# A nanobody against sugar fermentation stimulation protein B

The target was sugar fermentation stimulation protein B from Gammaproteobacteria, possibly a single domain of it. The site comprised helices in the later part of the chain, their adjoining loops and the C-terminal tail.

Target sequence: MSDVNSKGSQKKGQLSSTEKNWHRADIIAAIRKQGTTLSELSRQAGLHQRTLYNVLERPWSKAEKIVSDCIGVPVEEIWPERYKSQLMKEK

Starting nanobody (VHH, 117 residues): EVQLVESGGGLVQPGGSLTLSCAASGFTSSIAVMAWYRQAPGKKRELVAYITSGGSTDYMKSVKGRFTISRDNAKNSVYLQMNSLRAEDTAVYYCAAISSDDDDRYWGQGTLVTVSS

All structures and effects on binding described here were computed, not measured. Numbering runs sequentially along each chain, without an antibody numbering scheme.

In the starting model, binder A32, V33, Y50 and I98 covered a patch around target Y83 and L87. Of the binder's complementarity-determining loops (CDRs), CDR2 met target E76, while CDR3 reached target S61 and the tail. Each step made replacements in the running best, initially the starting nanobody.

## Step 1. S29D, G54F, Y59R and I98D

Among the residues changed by S29D, G54F, Y59R and I98D, only I98 in CDR3 had been firmly engaged, against target Y83, Q86 and L87. The variant was predicted to bind far less strongly than the running best. It could not be placed reliably. Putting a charge on a largely nonpolar patch was a plausible cause, though not an isolated one.

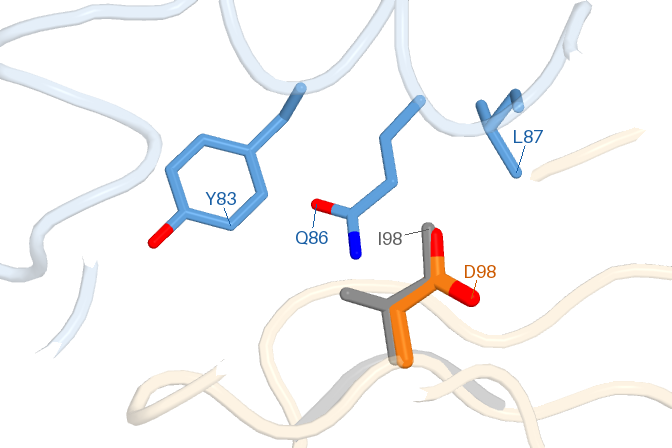
I98D overlaid on the earlier pose, with the old side chain gray, the new one orange and target Y83, Q86 and L87 blue. Throughout, dashed lines are the polar contacts of just the one model drawn; the text counts only contacts that most of the models share.

## Step 2. Y50F, Y59R, I98H and R105E

Y50F altered a CDR2 contact with target K84 and L87, Y59R an unengaged position, and I98H the contact around target Y83. R105E replaced a CDR3 arginine bonded to the tail's backbone. In the prediction, this binder greatly underperformed the running best. No dependable pose emerged. Glutamate cannot donate arginine's hydrogen bonds, and histidine may have been too polar for position 98.

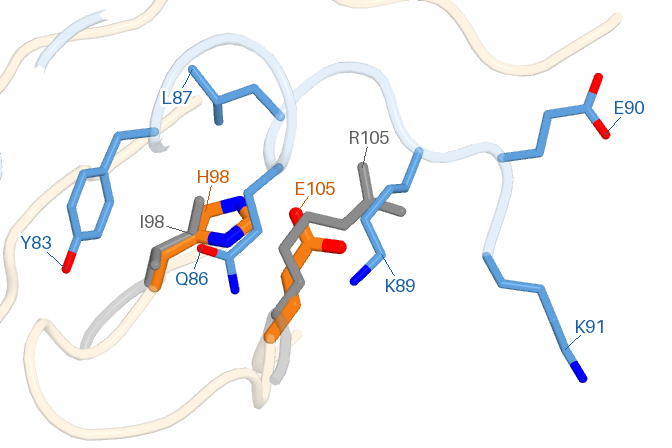
R105E and I98H overlaid on the earlier pose, beside target Y83, Q86, L87 and K89 to K91.

## Step 3. S29F, I98V, D103L and D104E

I98V shortened the side chain facing target Y83 and L87, and D103L replaced a CDR3 residue hydrogen-bonded to target S61 and Q86. S29F and D104E changed marginal contacts. The binder was expected to bind less avidly than the running best. Its placement was uncertain, so looser packing and a lost polar contact remained only possible explanations.

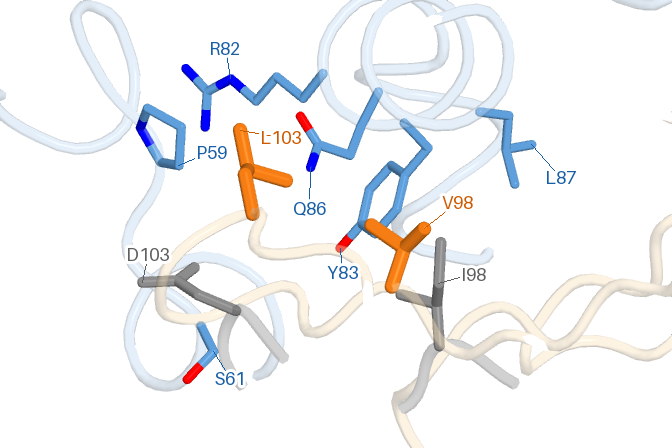
I98V and D103L near target S61, Y83, Q86 and L87.

## Step 4. G54R

G54R gave a long, basic side chain to a CDR2 glycine that had only grazed target E76. Computed binding improved on the running best, and the replacement was kept. The arginine lay against target P74 and E77, forming a salt bridge with the latter. Elsewhere, binder D58 gained a hydrogen bond to target S16, while binder Y50 left target K84. Reaching a previously unused acidic partner probably accounted for the gain.

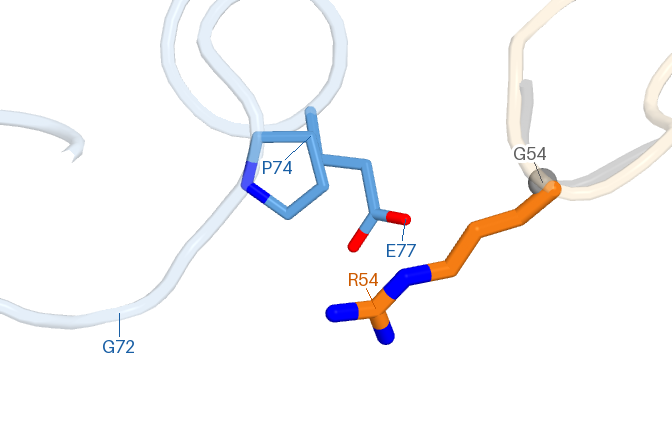
G54R near target P74 and E77, with the old binder overlaid on the new pose.

## Step 5. R54S

R54S exchanged that arginine, with its contacts to target P74 and E77, for a small polar residue. Following this replacement, the binder was predicted to bind less tightly, so R54 stayed. Serine still hydrogen-bonded to target E77, but the packing and salt bridge were gone. Together with the glycine result, this suggested that the position rewarded reach and positive charge.

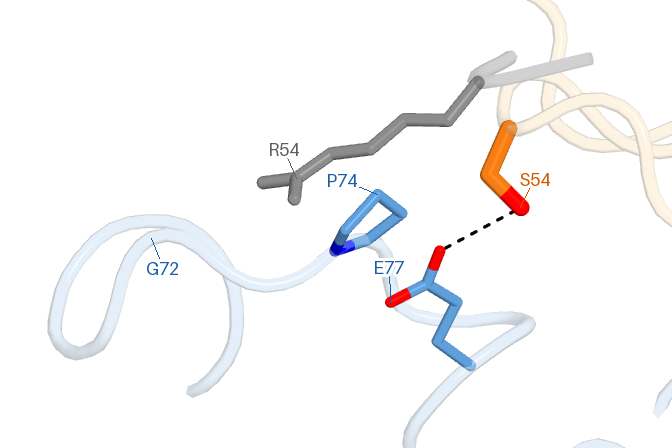
R54S beside target G72, P74 and E77.

## Step 6. D58S, S100G, D101E and R105D

D58S replaced a CDR2 aspartate bonded to target S16 and K84. In CDR3, S100G changed a glancing contact, D101E a contact with target K65, and R105D the link to the tail. This form was modelled as gripping the target far less tightly. It had no trustworthy pose. Losing polar attachments at both 58 and 105 may have been responsible.

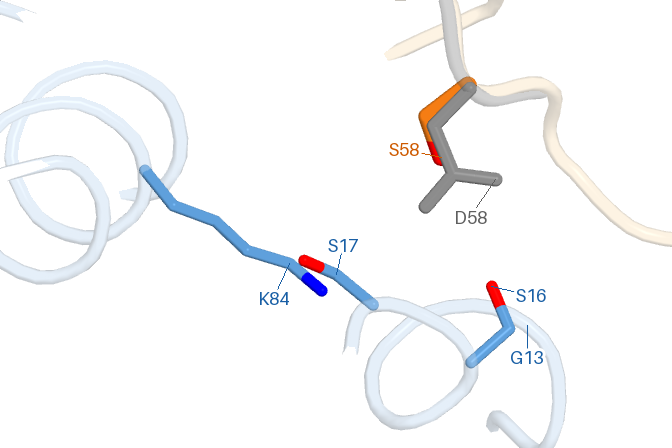
D58S overlaid on the earlier pose, near target S16, S17 and K84.

## Step 7. I98F

I98F alone put an aromatic ring where isoleucine had rested on target Y83, Q86 and L87. Predicted binding was far weaker than for the running best. Phenylalanine kept target Q86 and L87 but lost Y83, and binder D103 lost its backbone hydrogen bond to target Q86. Nonpolar character was apparently insufficient: the broad, rigid ring probably fitted poorly and disturbed the loop.

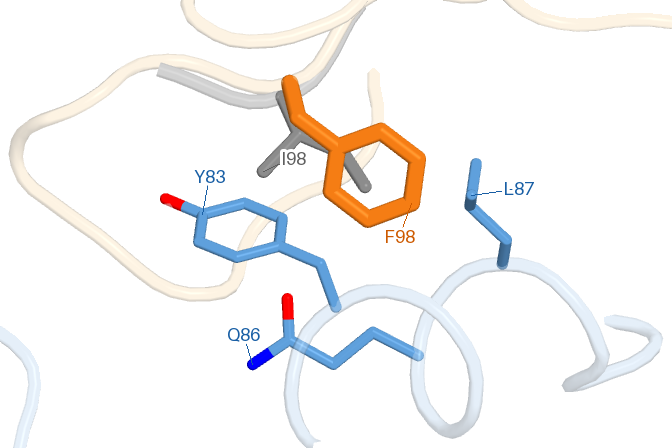
I98F against target Y83, Q86 and L87.

## Step 8. S53Y

S53Y enlarged a CDR2 serine that had hydrogen-bonded to target E76 through both backbone and side chain. The binder bearing it underperformed the running best in the computation. Only the backbone bond survived, and binder A32 also lost contact with target E76. New CDR3 bonds to target S61 and Q86 seemingly did not make up for the poorer pairing with this carboxylate.

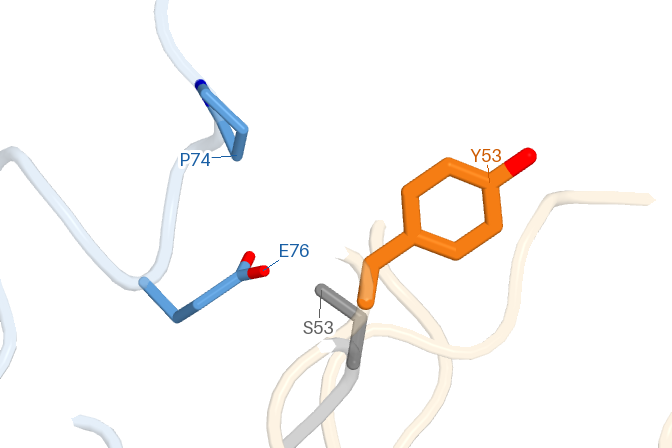
S53Y beside target P74 and E76.

## Step 9. S29F, D102T and D103R

S29F in CDR1 and D102T in CDR3 changed residues that had merely brushed the target. D103R reversed the charge of a residue bonded to target S61 and Q86. The variant was expected to bind much less avidly than the running best. Its contacts could not be established. Arginine may have been unsuited to the aspartate's polar surroundings, but its share of the loss was unknown.

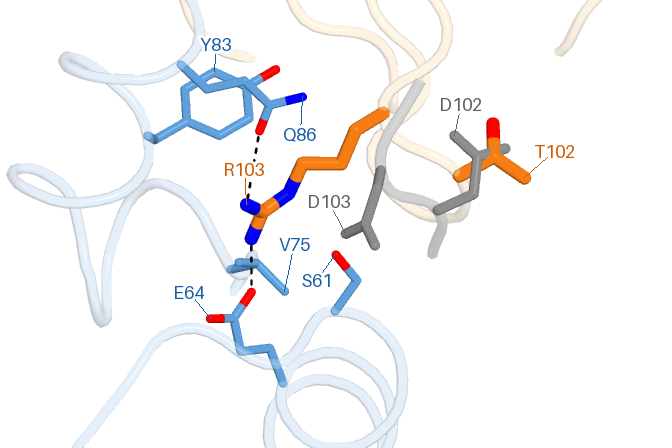
D103R and D102T near target S61, E64, Y83 and Q86.

## Step 10. D58F

D58F removed the carboxylate that had hydrogen-bonded to target S16 and formed a salt bridge with target K84. The predicted result was a regression from the running best. The ring settled against target K84 and M88, but this packing was probably worth less than the polar interactions it displaced.

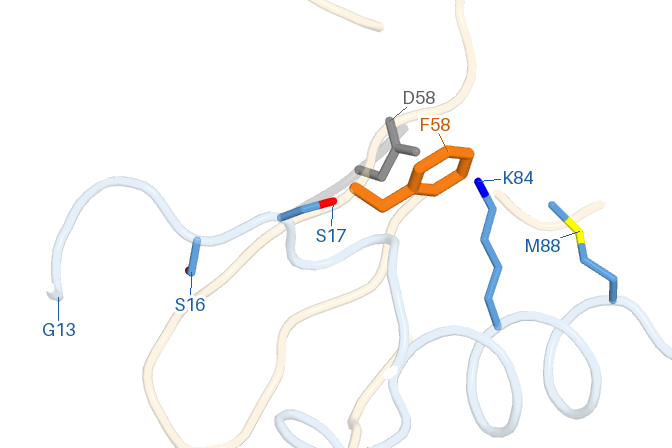
D58F among target S16, S17, K84 and M88.

## Step 11. S53R, I98L, S100R and D101V

S53R changed the serine bonded to target E76, and I98L reshaped the side chain on target Y83, Q86 and L87. S100R replaced a lightly engaged serine, and D101V an aspartate resting on target K65. Following these replacements, the binder was predicted to bind far more tightly, and all four were carried forward.

Binder R53 formed a salt bridge with target E76, L98 preserved the isoleucine's contacts, and R100 hydrogen-bonded to target S61, as did binder D102. Binder V101 nestled among target P59, S61, E64, R82 and Y83. Charge pairing and broader packing probably helped, although no single replacement could be credited.

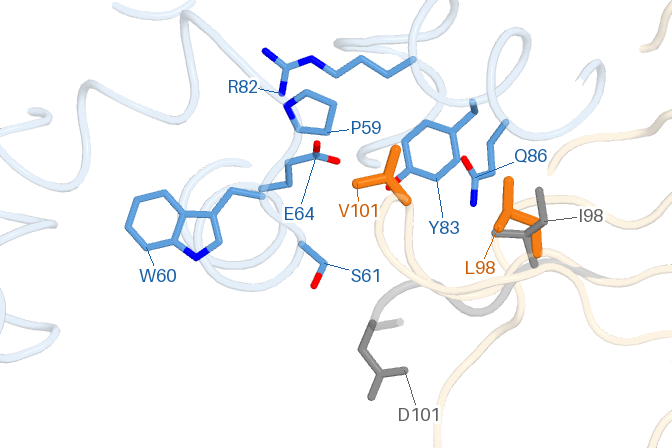
D101V and I98L near target P59, S61, E64, R82 and Y83, with the old binder overlaid on the new pose.

## Step 12. R54K, R100I and D103E

R54K kept the charge facing target E77, R100I removed a hydrogen-bond donor to target S61, and D103E lengthened a residue whose backbone had bonded to target Q86. This form was computed to grip the target far less tightly. Lysine retained the salt bridge, but the binder shifted, with I100 on target V75, E76 and Y83, and E103 on target S61. The CDR3 changes may have pulled the interface out of register.

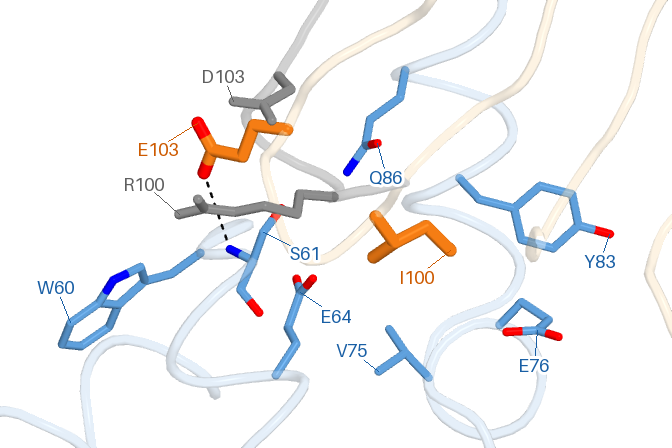
R100I and D103E near target S61, V75, E76, Y83 and Q86.

## Step 13. Y50L, D58I, R100W and D102L

Y50L altered a contact with target L15 and L87, and D58I replaced the partner of target S16, S17 and K84. R100W and D102L changed residues hydrogen-bonded to target S61. The variant was predicted to bind far less strongly than the running best. No reliable arrangement was found, perhaps because so much polar pairing had been traded for hydrophobic bulk.

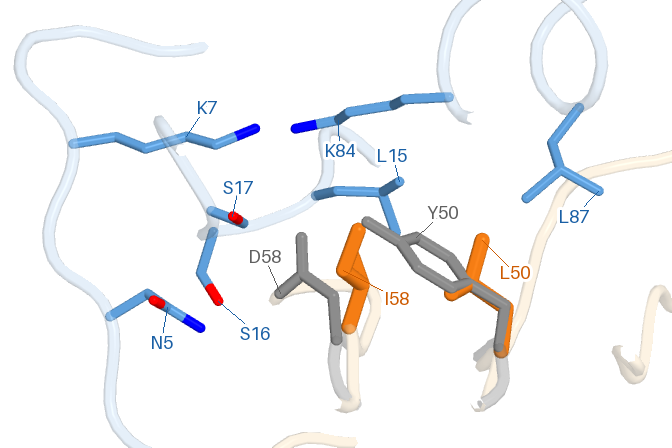
D58I and Y50L overlaid on the earlier pose, near target L15, S16, S17, K84 and L87.

## Step 14. R105L

R105L alone replaced the arginine that had lain along target L87 and K89 and hydrogen-bonded to their backbone. As modelled, this binder fell far short of the running best. Leucine only skimmed target L87, and the pose moved. Arginine had probably anchored the tail by donating hydrogen bonds to backbone carbonyls, something neither leucine nor the acidic residues tried earlier could do.

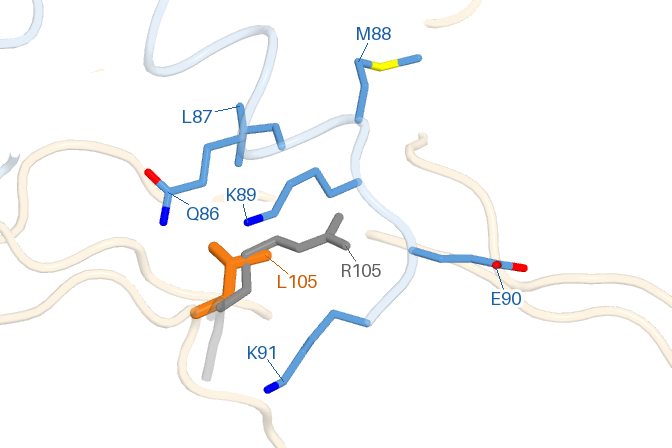
R105L beside target Q86 to K91.

## Step 15. A32K, V33F, D58M and D102L

A32K and V33F enlarged small CDR1 residues lying against target Y83. D58M and D102L removed carboxylates whose partners had included target K84 and S61, respectively. The binder was expected to bind far less avidly than the running best. Without a credible pose, crowding in CDR1 could not be distinguished from lost polar bonds as the cause.

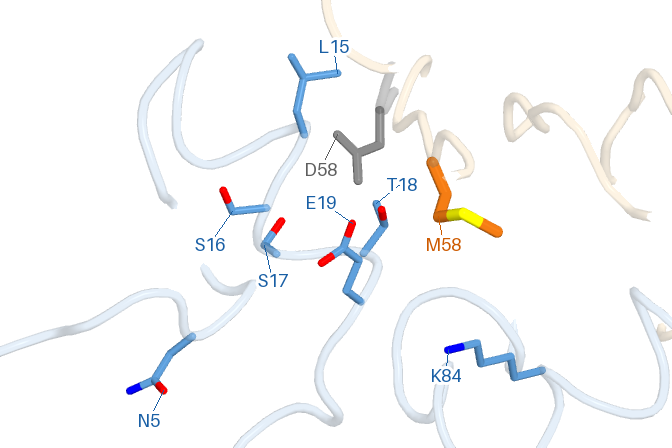
D58M near target L15, S16, S17 and K84.

## Step 16. R53S, R54S, V101D and R105M

R53S and R54S removed the arginines paired with target E76 and E77. V101D put a charge where valine had packed between target P59 and Y83, and R105M changed the tail contact. The computed result was a large regression from the running best. In a shifted pose, binder S53 hydrogen-bonded to target E76, S54 scarcely reached target E77, D101 had no stable partner, and M105 touched target L87 without hydrogen bonding. These losses probably acted together.

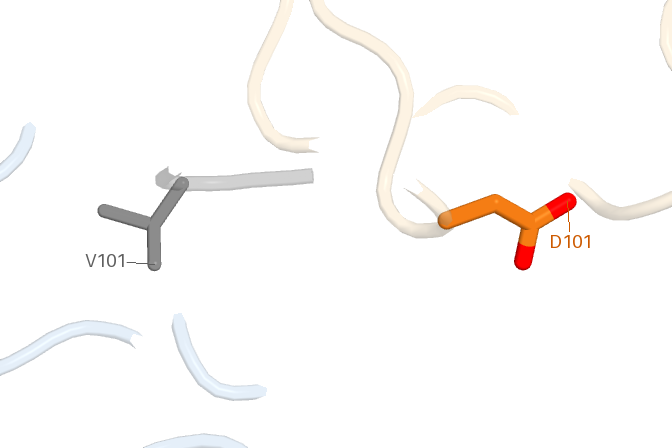
V101D with the old binder overlaid on the new pose and no target residue close enough to draw.

## Step 17. G55F, S99T and D102N

G55F in CDR2 and S99T in CDR3 changed residues with no lasting target contact. D102N neutralized an aspartate hydrogen-bonded to target S61. With these replacements the binder was predicted to bind more tightly, and all three were kept.

Binder N102 retained the bonds to target S61 and added one through its own backbone. Binder V101 gained backbone bonds to target S61 and Y83, while binder R53 lost its backbone bond to target E76. The new T99 only grazed target Y83, and F55 remained unengaged. A better-seated CDR3 was a plausible explanation, but the replacements were not separated, and the contacts offered no role for F55.

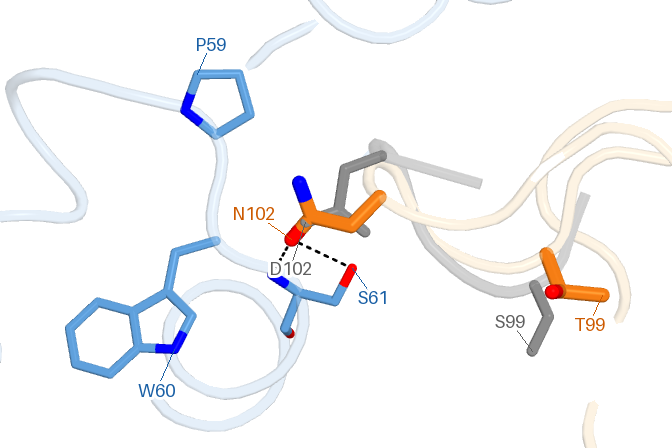
D102N and S99T near target P59, W60 and S61.

## The resulting design

The overall best carried S53R, R54 from G54R, G55F, I98L, S99T, S100R, D101V and D102N. It was predicted to bind far better than the starting nanobody, through a confidently modelled interface.

Final sequence: EVQLVESGGGLVQPGGSLTLSCAASGFTSSIAVMAWYRQAPGKKRELVAYITRRFSTDYMKSVKGRFTISRDNAKNSVYLQMNSLRAEDTAVYYCAALTRVNDDRYWGQGTLVTVSS

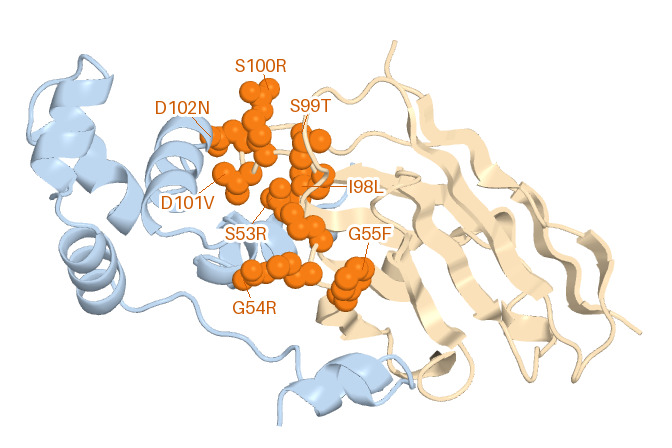
The whole final complex, with the target pale blue, the binder pale orange and side chains that differ from the start as orange spheres.

## What the target wanted from a binder

The predictions favored a closely fitted nonpolar center on target Y83 and L87, supplied by binder A32, V33, Y50 and leucine or isoleucine at 98. Valine at 101 extended this surface toward target P59, although it was introduced only in combination.

Around that center, they favored matched polar groups: arginines at binder 53 and 54 for target E76 and E77, aspartate at 58 for target K84 and the nearby serines, and arginine at 105 for the tail's backbone. The best design also met target S61 with asparagine at 102 and target Q86 with the backbone of 103.

Single replacements gave the clearest guidance on what to avoid: phenylalanine at 98 or 58, tyrosine at 53, a small residue at 54, and leucine at 105. Combined replacements argued more tentatively against polar residues at 98, acids at 105 and bulk at 32 and 33. Overall, the predictions favored aliphatic packing of the right shape, with the surrounding salt bridges and hydrogen bonds left intact.